# Substitutions in a nanobody against an antibiotic biosynthesis monooxygenase family protein

The target is an antibiotic biosynthesis monooxygenase family protein from Sporolactobacillaceae.

Target sequence: MFVTNACFEVDKAGEDRLKAKARKNEQDIQGASGLVSYECWRTDHKDTIEYVFVSKWEKQDHFKAWISRDAHVEEHKARRQRKKESGVEPQYPFKKTLRFYEVVEPDQTEQV

Starting nanobody, numbered sequentially: EVQLVESGGGLVQAGGSLRLSCVASGIFFEIAILAWYRQPPGNERDWVATIKGTDTKYADSVKGRFTVSRDNAKNTLYLQMNSLEPEDTATYYCWDYNNEIWGQGTLVTVSS

A model of the two together, with the target as the first chain:
């Protein structure tokens, strides 16, 4: 099994951006092929907020397909091409870190 | 950390050429869907080009003059800009659709 932590960190004033991202991600990930489990974690730091999207997958390729999904990419691309939002620069950029893990099975659970 | 770092910007005369680079770290580069955007002074960010695998798409204003490419071994996205015009003056950004991360940008100034 393959586990991912997608960590997002933003200034505290920008937490609403991460809340919106977390809500959309939870909706979109339901029924994703090969998904075993999904959780979203939150913690405070001194000047920032961190959200962690923790997903467990049957295989790494399931996760790769998930992050490459065309519907999400096309939606985002269409918004950028319109260029009709109020000219305000994107605020509260986030720092993203991806960490990947394999599940370690306890081996040699032998009887005495 | 997921990071995109652009380079190669500078001052160039009209009709000249530049090649921009965007080095990515902390991502699955081989499956990344990547784009170049540009922000002219006092304007919104405009889409320039997208690459998905070997498939490329371009804004009409740059077709035939700009070429987007990638080197998976170097985790690098390129933008070859030829026949530059003063209207191409902008800060150029790379964008990762999968991770929704911008680079910091590189300034291109095209003088007449």
């Amino acid at each position: 099994m393959f586990v991912t932590n997608a960590c997002f960190e933003v200034d505290k004033a920008g937490e609403d951006r991460l809340k919106a991202k977390a809500r959309k991600n939870e909706q979109d990930i339901q029924g994703a092929s090969g998904l075993v489990s999904y959780e979203c974690w939150r913690t405070d730091h001194k000047d920032t907020i961190e959200y962690v999207f923790v997903s467990k997958w049957e295989k790494q390729d399931h996760f790769k397909a998930w992050i490459s999904r065309d519907a999400h990419v096309e939606e985002h691309k269409a918004r950028r091409q319109r260029k009709k939002e109020s000219g305000v620069e994107p605020q509260y950029p986030f720092k993203k870190t991806l960490r990947f893990y394999e599940v370690v099975e306890p081996d040699q659970t032998e009887q005495v | 950390e997921v990071q995109l770092v652009e380079s190669g910007g500078g001052l160039v005369q009209a009709g000249g050429s530049l090649r921009l680079s965007c080095v990515a770290s902390g991502i699955f580069f081989e499956i990344a869907i990547l784009a170049w955007y540009r922000q002219p002074p006092g304007n919104e960010r405009d889409w320039v080009a997208t690459i998905k695998g070997t498939d490329t798409k371009y804004a009409d204003s740059v077709k035939g003059r700009f070429t987007v490419s990638r080197d998976n071994a170097k985790n690098t996205l390129y933008l070859q800009m030829n026949s530059l015009e003063p209207e191409d003056t902008a800060t150029y950004y790379c964008w990762d659709y999968n991770n929704e991360i911008w680079g910091q940008g590189t300034l291109v100034t095209v003088s007449s």

All structures and binding changes here are computational predictions, unconfirmed by measurement.

## Asn98 to Tyr and Glu100 to Tyr

In the binder's CDR3, Asn98 rests against target Ile67, and Glu100 forms a salt bridge with target Lys21. With both replaced, the binder's predicted hold is far weaker. No reliable pose emerges, perhaps because of the added bulk or the lost charge. The starting design remains the template, the best design so far.

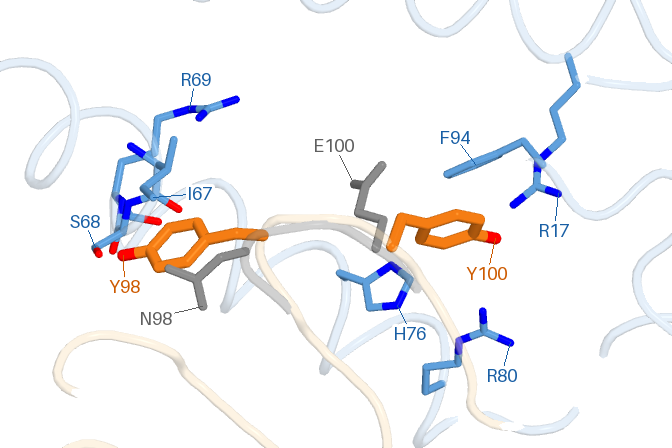
Asn98 to Tyr and Glu100 to Tyr, laid onto the template's pose near target Ile67 and Phe94, with old side chains gray, new ones orange and target residues blue. Dashes in these pictures mark polar contacts in a single prediction; the text goes by what most predictions agree on, which may be fewer bonds.

## Phe28 to Ser

Phe28, in CDR1, lies against the target's helical Gln60, Phe63 and Lys64 and its strand residue Phe100. The serine variant is predicted to bind far more weakly than the template. It has no dependable pose, probably because a small polar group cannot cover this largely nonpolar patch.

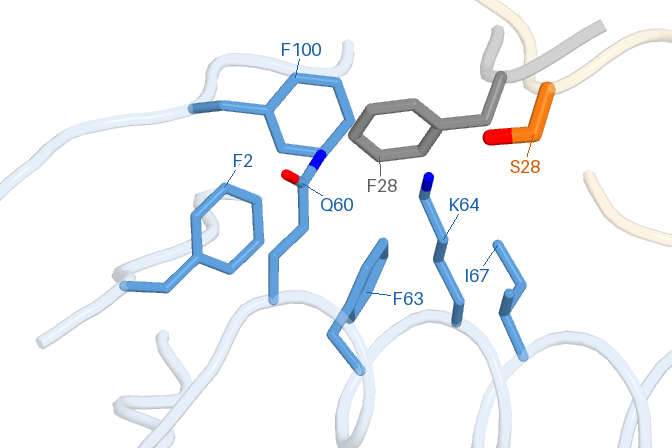
Phe28 to Ser beside target Gln60, Phe63, Lys64 and Phe100.

## Gly26 to Lys, Tyr97 to Asn and Asn98 to Ser

Gly26, in CDR1, grazes target Leu98. In CDR3, Tyr97 has no steady partner and Asn98 touches target Ile67. Where these substitutions are made, predicted affinity climbs, and the variant becomes the template.

The pose shifts. Lys26 brushes target Phe100, Ser98 stays against target Ile67, and Asn97 meets target His76 and makes a backbone hydrogen bond to target His72. The binder's N-terminus also slides along a target strand: Val2 pairs its backbone with target Leu98 instead of Lys96, and Glu1 gains a salt bridge to target Arg99. This new alignment may explain the gain, but the variant cannot show which substitution is responsible.

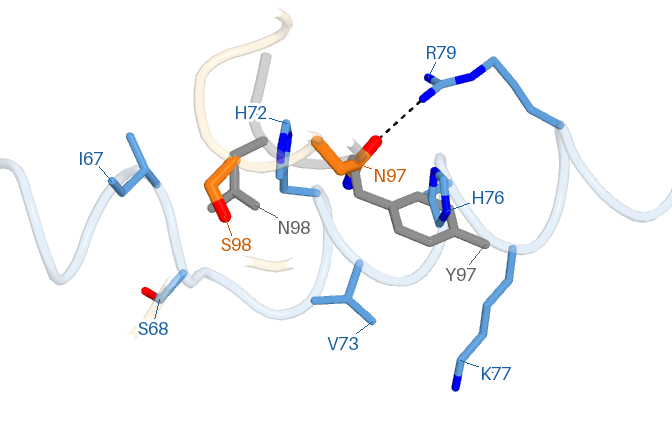
Tyr97 to Asn and Asn98 to Ser near target Ile67, His72 and His76.

## Lys26 to Arg and Ser98 to Ile

Lys26 only brushes target Phe100, while Ser98 contacts target Ile67. Against the template, this pair is predicted to leave a far poorer binder. No convincing pose is found. Branched isoleucine may crowd the target helix, though arginine could share the blame.

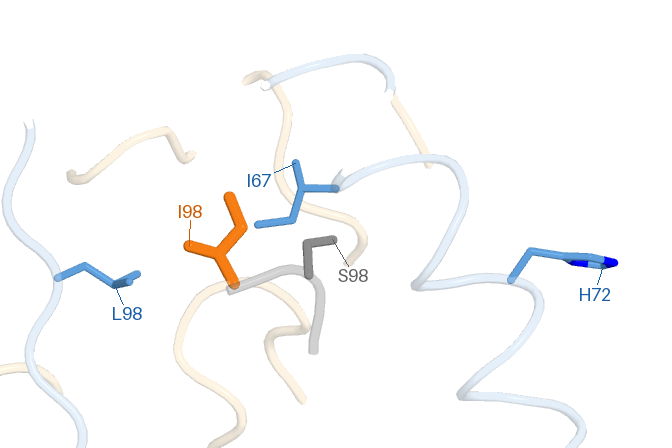
Ser98 to Ile near target Ile67, His72 and Leu98.

## Ile31 to Thr and Thr50 to Ser

Ile31, in CDR1, leans on target Lys64 and Ile67, while Thr50, in CDR2, skims target His76 and Arg80. This variant's affinity is estimated to be far below the template's. Its pose is uncertain. Losing nonpolar surface at position 31 is a plausible, though unisolated, cause.

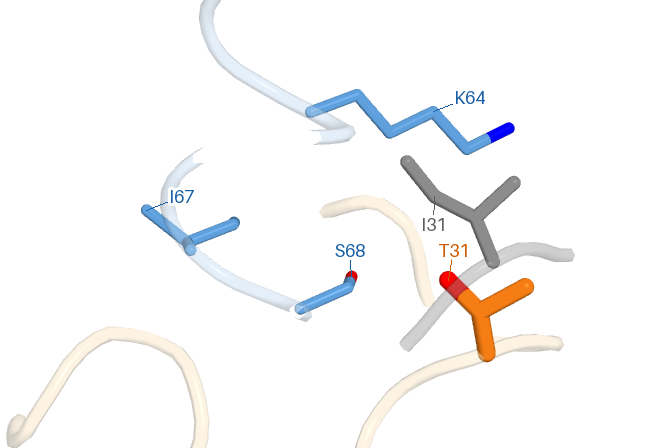
Ile31 to Thr beside target Lys64, Ile67 and Ser68.

## Ile33 to Val

Ile33, in CDR1, makes glancing contact with target Val73. With valine here, the binder's modelled hold is much weaker. Val33 actually makes fuller contact, with target Ser68 and Val73, but the pose moves. The N-terminus returns to its earlier alignment, losing the salt bridge to target Arg99, which may outweigh the local gain.

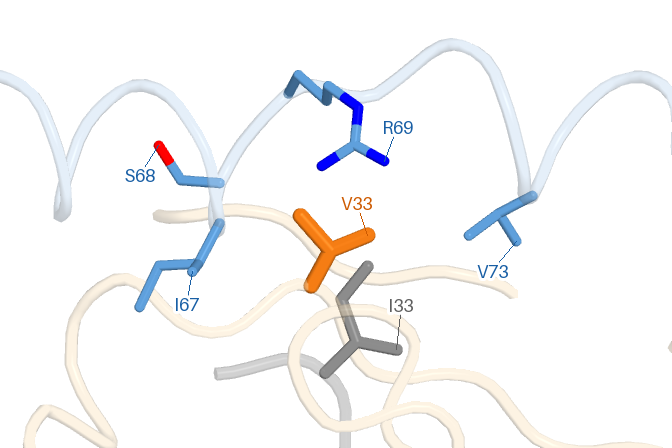
Ile33 to Val near target Ser68 and Val73.

## Glu100 to Phe

The binder's Glu100 pairs with target Lys21, touches target His72 and makes a backbone hydrogen bond to target Lys96. The phenylalanine variant is expected to bind far more weakly. No firm pose remains, suggesting that an uncharged ring suits these polar neighbors poorly.

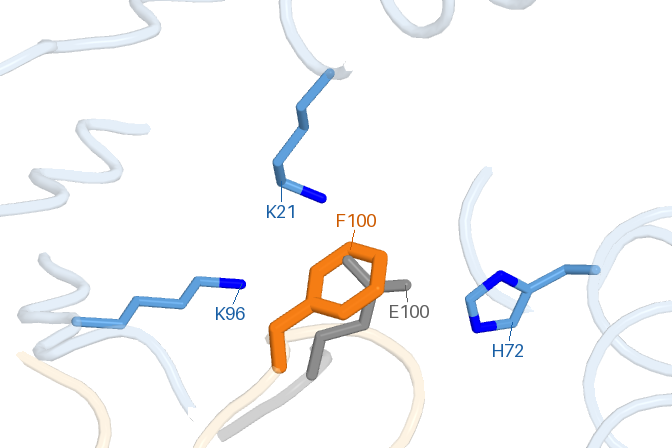
Glu100 to Phe, laid onto the template's pose by target Lys21, His72 and Lys96.

## Ile31 to Met and Ser98 to Ala

Both original residues touch target Ile67, and Ile31 also meets target Lys64. Where both change, computed affinity drops steeply. The model finds no trustworthy pose. Both replacements are nonpolar, so hydrophobicity alone appears insufficient here; isoleucine's shape or serine's hydroxyl may matter.

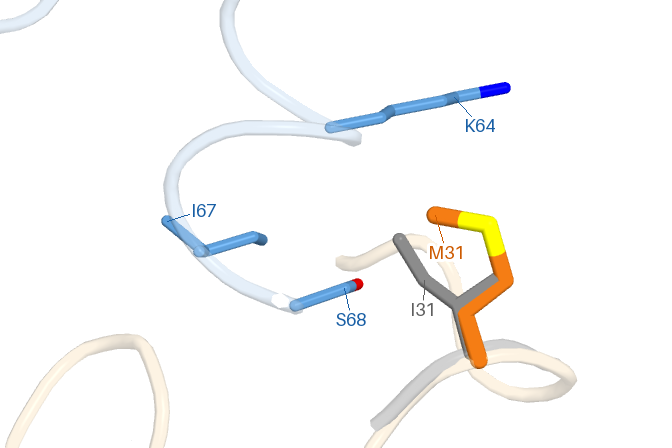
Ile31 to Met, laid onto the template's pose by target Lys64, Ile67 and Ser68.

## Glu100 to Leu and Ile101 to Leu

In CDR3, Glu100 bridges to target Lys21, and Ile101 lies over target Lys96 and Leu98. The leucines are predicted to make a much poorer binder. Its placement is unresolved. Removing the charge is again a candidate cause, although the altered branching at 101 may contribute.

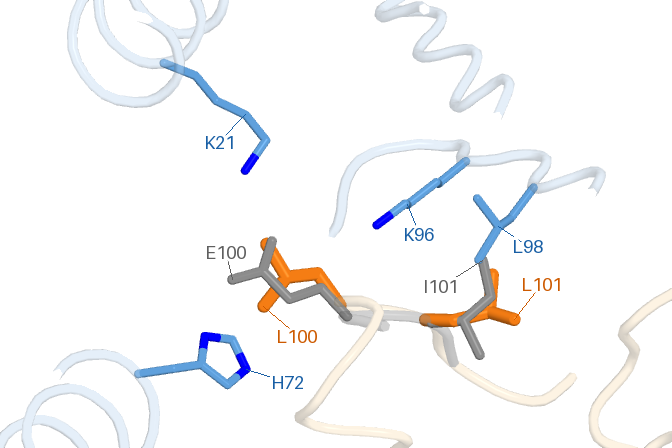
Glu100 to Leu and Ile101 to Leu, laid onto the template's pose by target Lys21, His72, Lys96 and Leu98.

## Phe28 to Leu

In this template, Phe28 contacts target Phe2, Gln60, Phe63, Lys64 and Phe100. The leucine variant's estimated affinity is far lower. It lacks a reliable pose despite staying hydrophobic, so this aromatic patch probably needs a broad, flat ring.

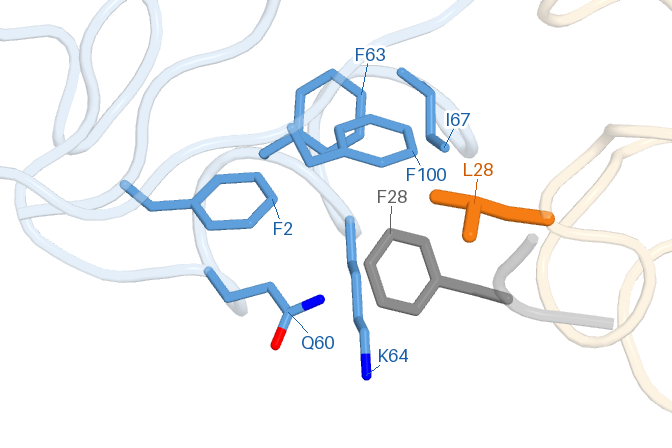
Phe28 to Leu among target Phe2, Phe63 and Phe100.

## Asn99 to Ser

Asn99, in CDR3, touches target Leu98 and hydrogen-bonds through its backbone to target Lys96. In the serine variant, the predicted hold is weaker. The backbone bond survives but the contact with target Leu98 disappears, suggesting that serine is too short.

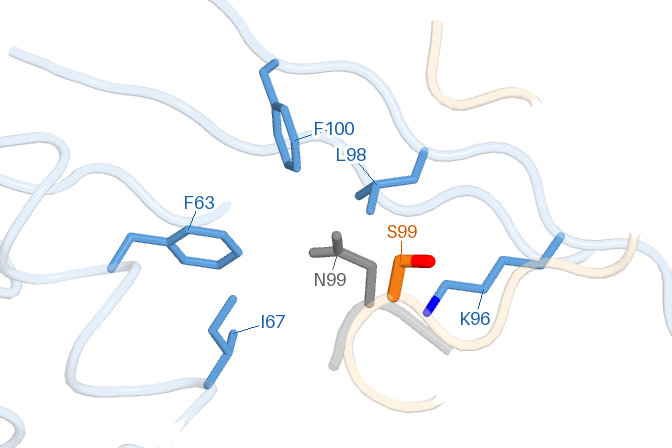
Asn99 to Ser near target Lys96 and Leu98.

## Phe28 to Ser in the current template

This substitution recurs with the ring now touching target Phe2 as well as Phe63 and Phe100. The variant is predicted to bind far more weakly. Again no dependable pose appears, so the need for the ring seems common to both templates.

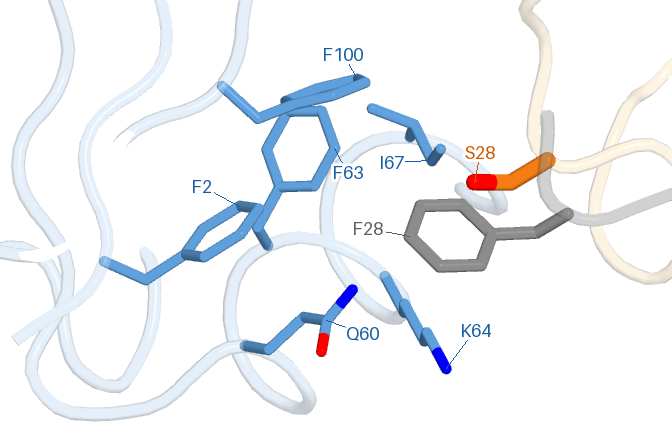
Phe28 to Ser among target Phe2, Phe63 and Phe100.

## Ile31 to Asp, Ser98 to Tyr and Asn99 to Phe

Ile31 and Ser98 both contact target Ile67, and Asn99 touches target Leu98. Where all three change, predicted affinity falls sharply. No credible pose results. A charge beside nonpolar target Ile67, or crowding by the new rings, could be responsible.

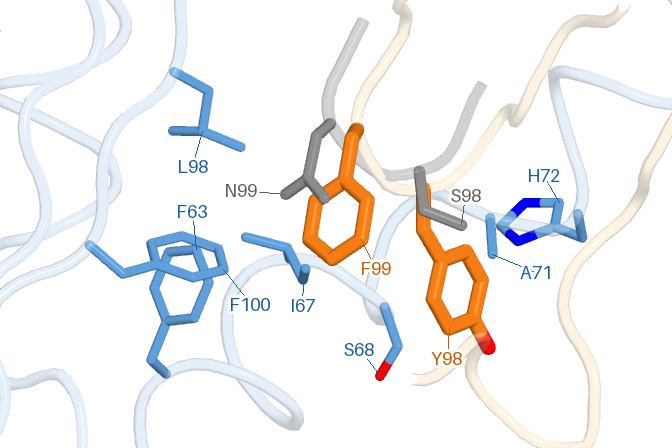
Ser98 to Tyr and Asn99 to Phe near target Phe63, Ile67 and Leu98.

## Phe28 to Asp and Asn97 to Val

Phe28 covers the target's aromatic patch, while Asn97 contacts target His72 and His76. These substitutions are predicted to leave a far poorer binder. The pose is undetermined. Aspartate likely fits the patch badly, and valine's effect cannot be separated.

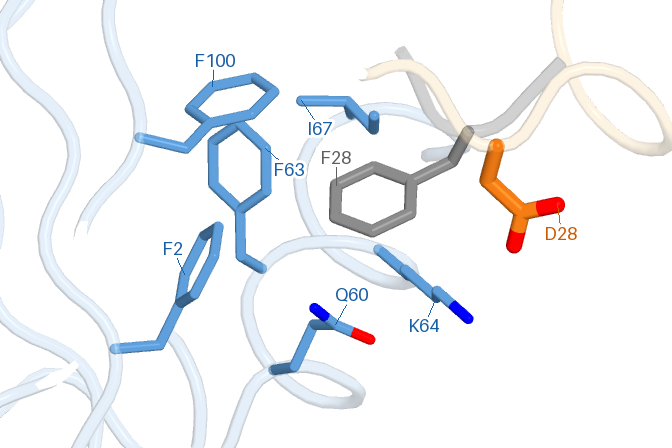
Phe28 to Asp, laid onto the template's pose by target Phe2, Phe63 and Phe100.

## Asn97 to Tyr and Ser98 to Asn

Asn97 contacts target His72 and His76, and Ser98 touches target Ile67; both return to their starting identities. The variant's affinity is estimated to be higher than the template's, and it is carried forward.

The pose shifts again. Tyr97 lies along the helix at target Ala71, Glu74 and Glu75. Asn98 touches target Ile67 and Ala71 and hydrogen-bonds to the backbone of the former. Binder Phe28 gains target Ile67, and binder Trp47 reaches target Arg82. Better coverage of the helix may explain the gain.

Only Gly26 to Lys now separates this design from the start, so that substitution is beneficial by itself in the predictions. Its slight contact does not explain why.

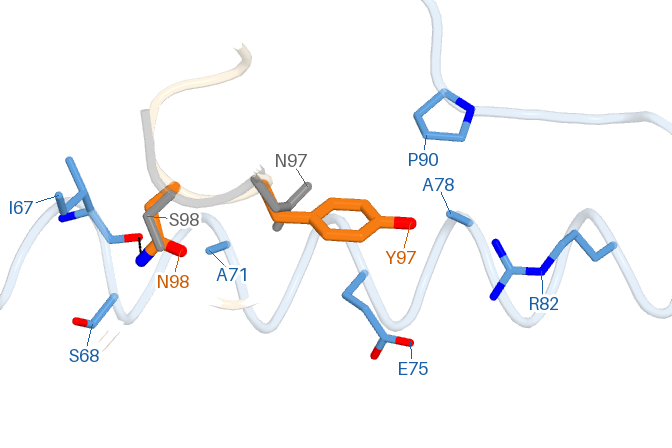
Asn97 to Tyr and Ser98 to Asn near target Ile67, Ala71 and Glu75.

## Phe28 to Arg

Phe28 now touches target Gln60, Phe63, Lys64, Ile67 and Phe100. With arginine, the binder's computed hold is far weaker. No clear pose emerges. A flexible, positive side chain probably suits neither the nonpolar patch nor nearby target Lys64.

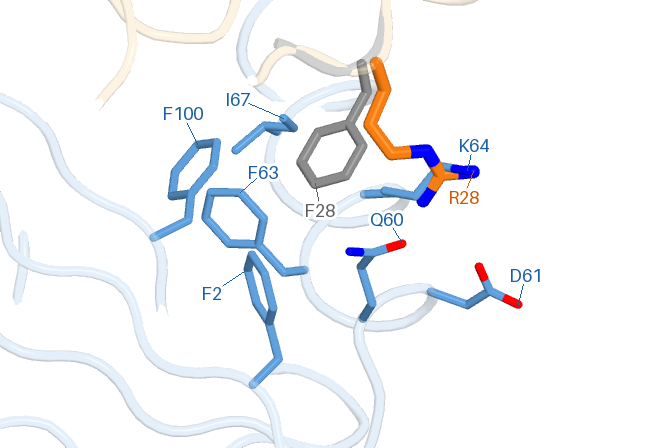
Phe28 to Arg, laid onto the template's pose by target Phe63, Lys64 and Phe100.

## Glu30 to Gln, Tyr97 to Trp and Asn99 to Arg

Glu30, in CDR1, forms a salt bridge with target Lys64. Tyr97 lies on the target helix, and Asn99 touches target Leu98. This variant is predicted to bind much more weakly. It has no reliable pose; the lost salt bridge, larger ring and added positive charge are all possible causes.

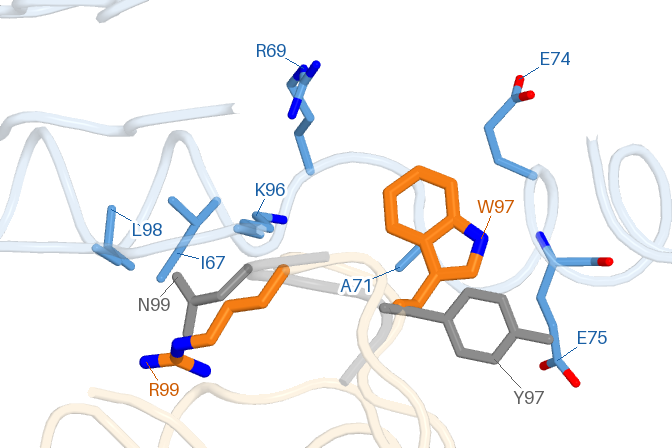
Tyr97 to Trp and Asn99 to Arg near target Ala71, Glu74, Glu75 and Leu98.

## Asn99 to Leu

Asn99 touches target Leu98 and makes a backbone hydrogen bond to target Lys96. Where leucine replaces it, predicted affinity rises, and this variant becomes the template. Leu99 keeps both interactions and also reaches target Phe63, Ile67 and Phe100. It probably fills a hydrophobic hollow between helix and strand that asparagine and serine leave open. Binder Glu100 also loses an unfavorable approach to target Asp70.

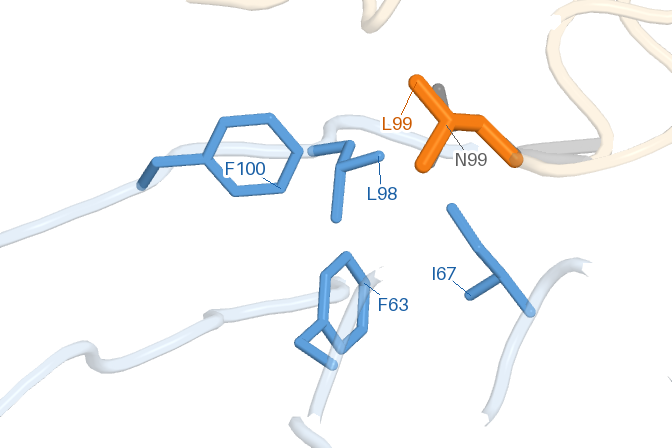
Asn99 to Leu among target Phe63, Ile67, Leu98 and Phe100.

## Asn98 to Phe and Ile101 to Ala

Asn98 contacts target Ile67 and Ala71, while Ile101 covers target Lys96 and Leu98. Against the template, this pair is predicted to give a far poorer binder. No convincing pose remains. Phenylalanine may crowd the helix, or alanine may leave the strand uncovered.

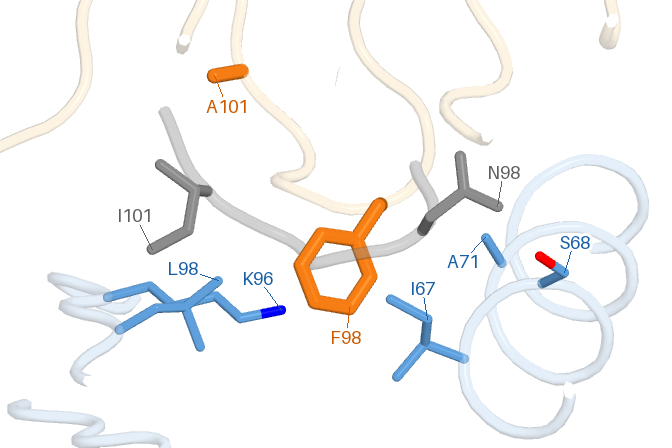
Asn98 to Phe and Ile101 to Ala near target Ile67, Ala71, Lys96 and Leu98.

## What the target favors

The best design carries Gly26 to Lys and Asn99 to Leu. It is predicted to bind far better than the start, with moderate confidence in its interface.

Final sequence: EVQLVESGGGLVQAGGSLRLSCVASKIFFEIAILAWYRQPPGNERDWVATIKGTDTKYADSVKGRFTVSRDNAKNTLYLQMNSLEPEDTATYYCWDYNLEIWGQGTLVTVSS

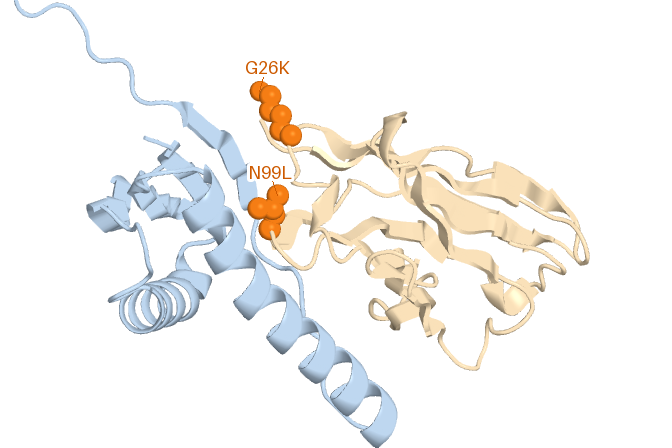
The final complex, with the target pale blue, the binder pale orange and side chains that differ from the start as orange spheres.

The predictions favor covering the hydrophobic surface formed by target Phe63, Ile67, Leu98 and Phe100 with phenylalanine at binder position 28 and leucine at 99. Around this core, they favor the binder's Lys26, Ile33, and Tyr97 together with Asn98 along the helix. Binder Val2 pairs with the target strand, and binder Glu1 and Glu30 form salt bridges with target Arg99 and Lys64. Binder Ile31 and Ile101 add nonpolar contact, though neither was changed alone.

The predictions disfavor replacing the ring at binder position 28 and shortening 33 or 99. Bulky residues at 98 fare badly too, but only appear alongside other substitutions. Nonpolar replacements for binder Glu100 are also disfavored, although they were tried only while it paired with target Lys21; in the final pose it instead lies near the like charge of target Glu74.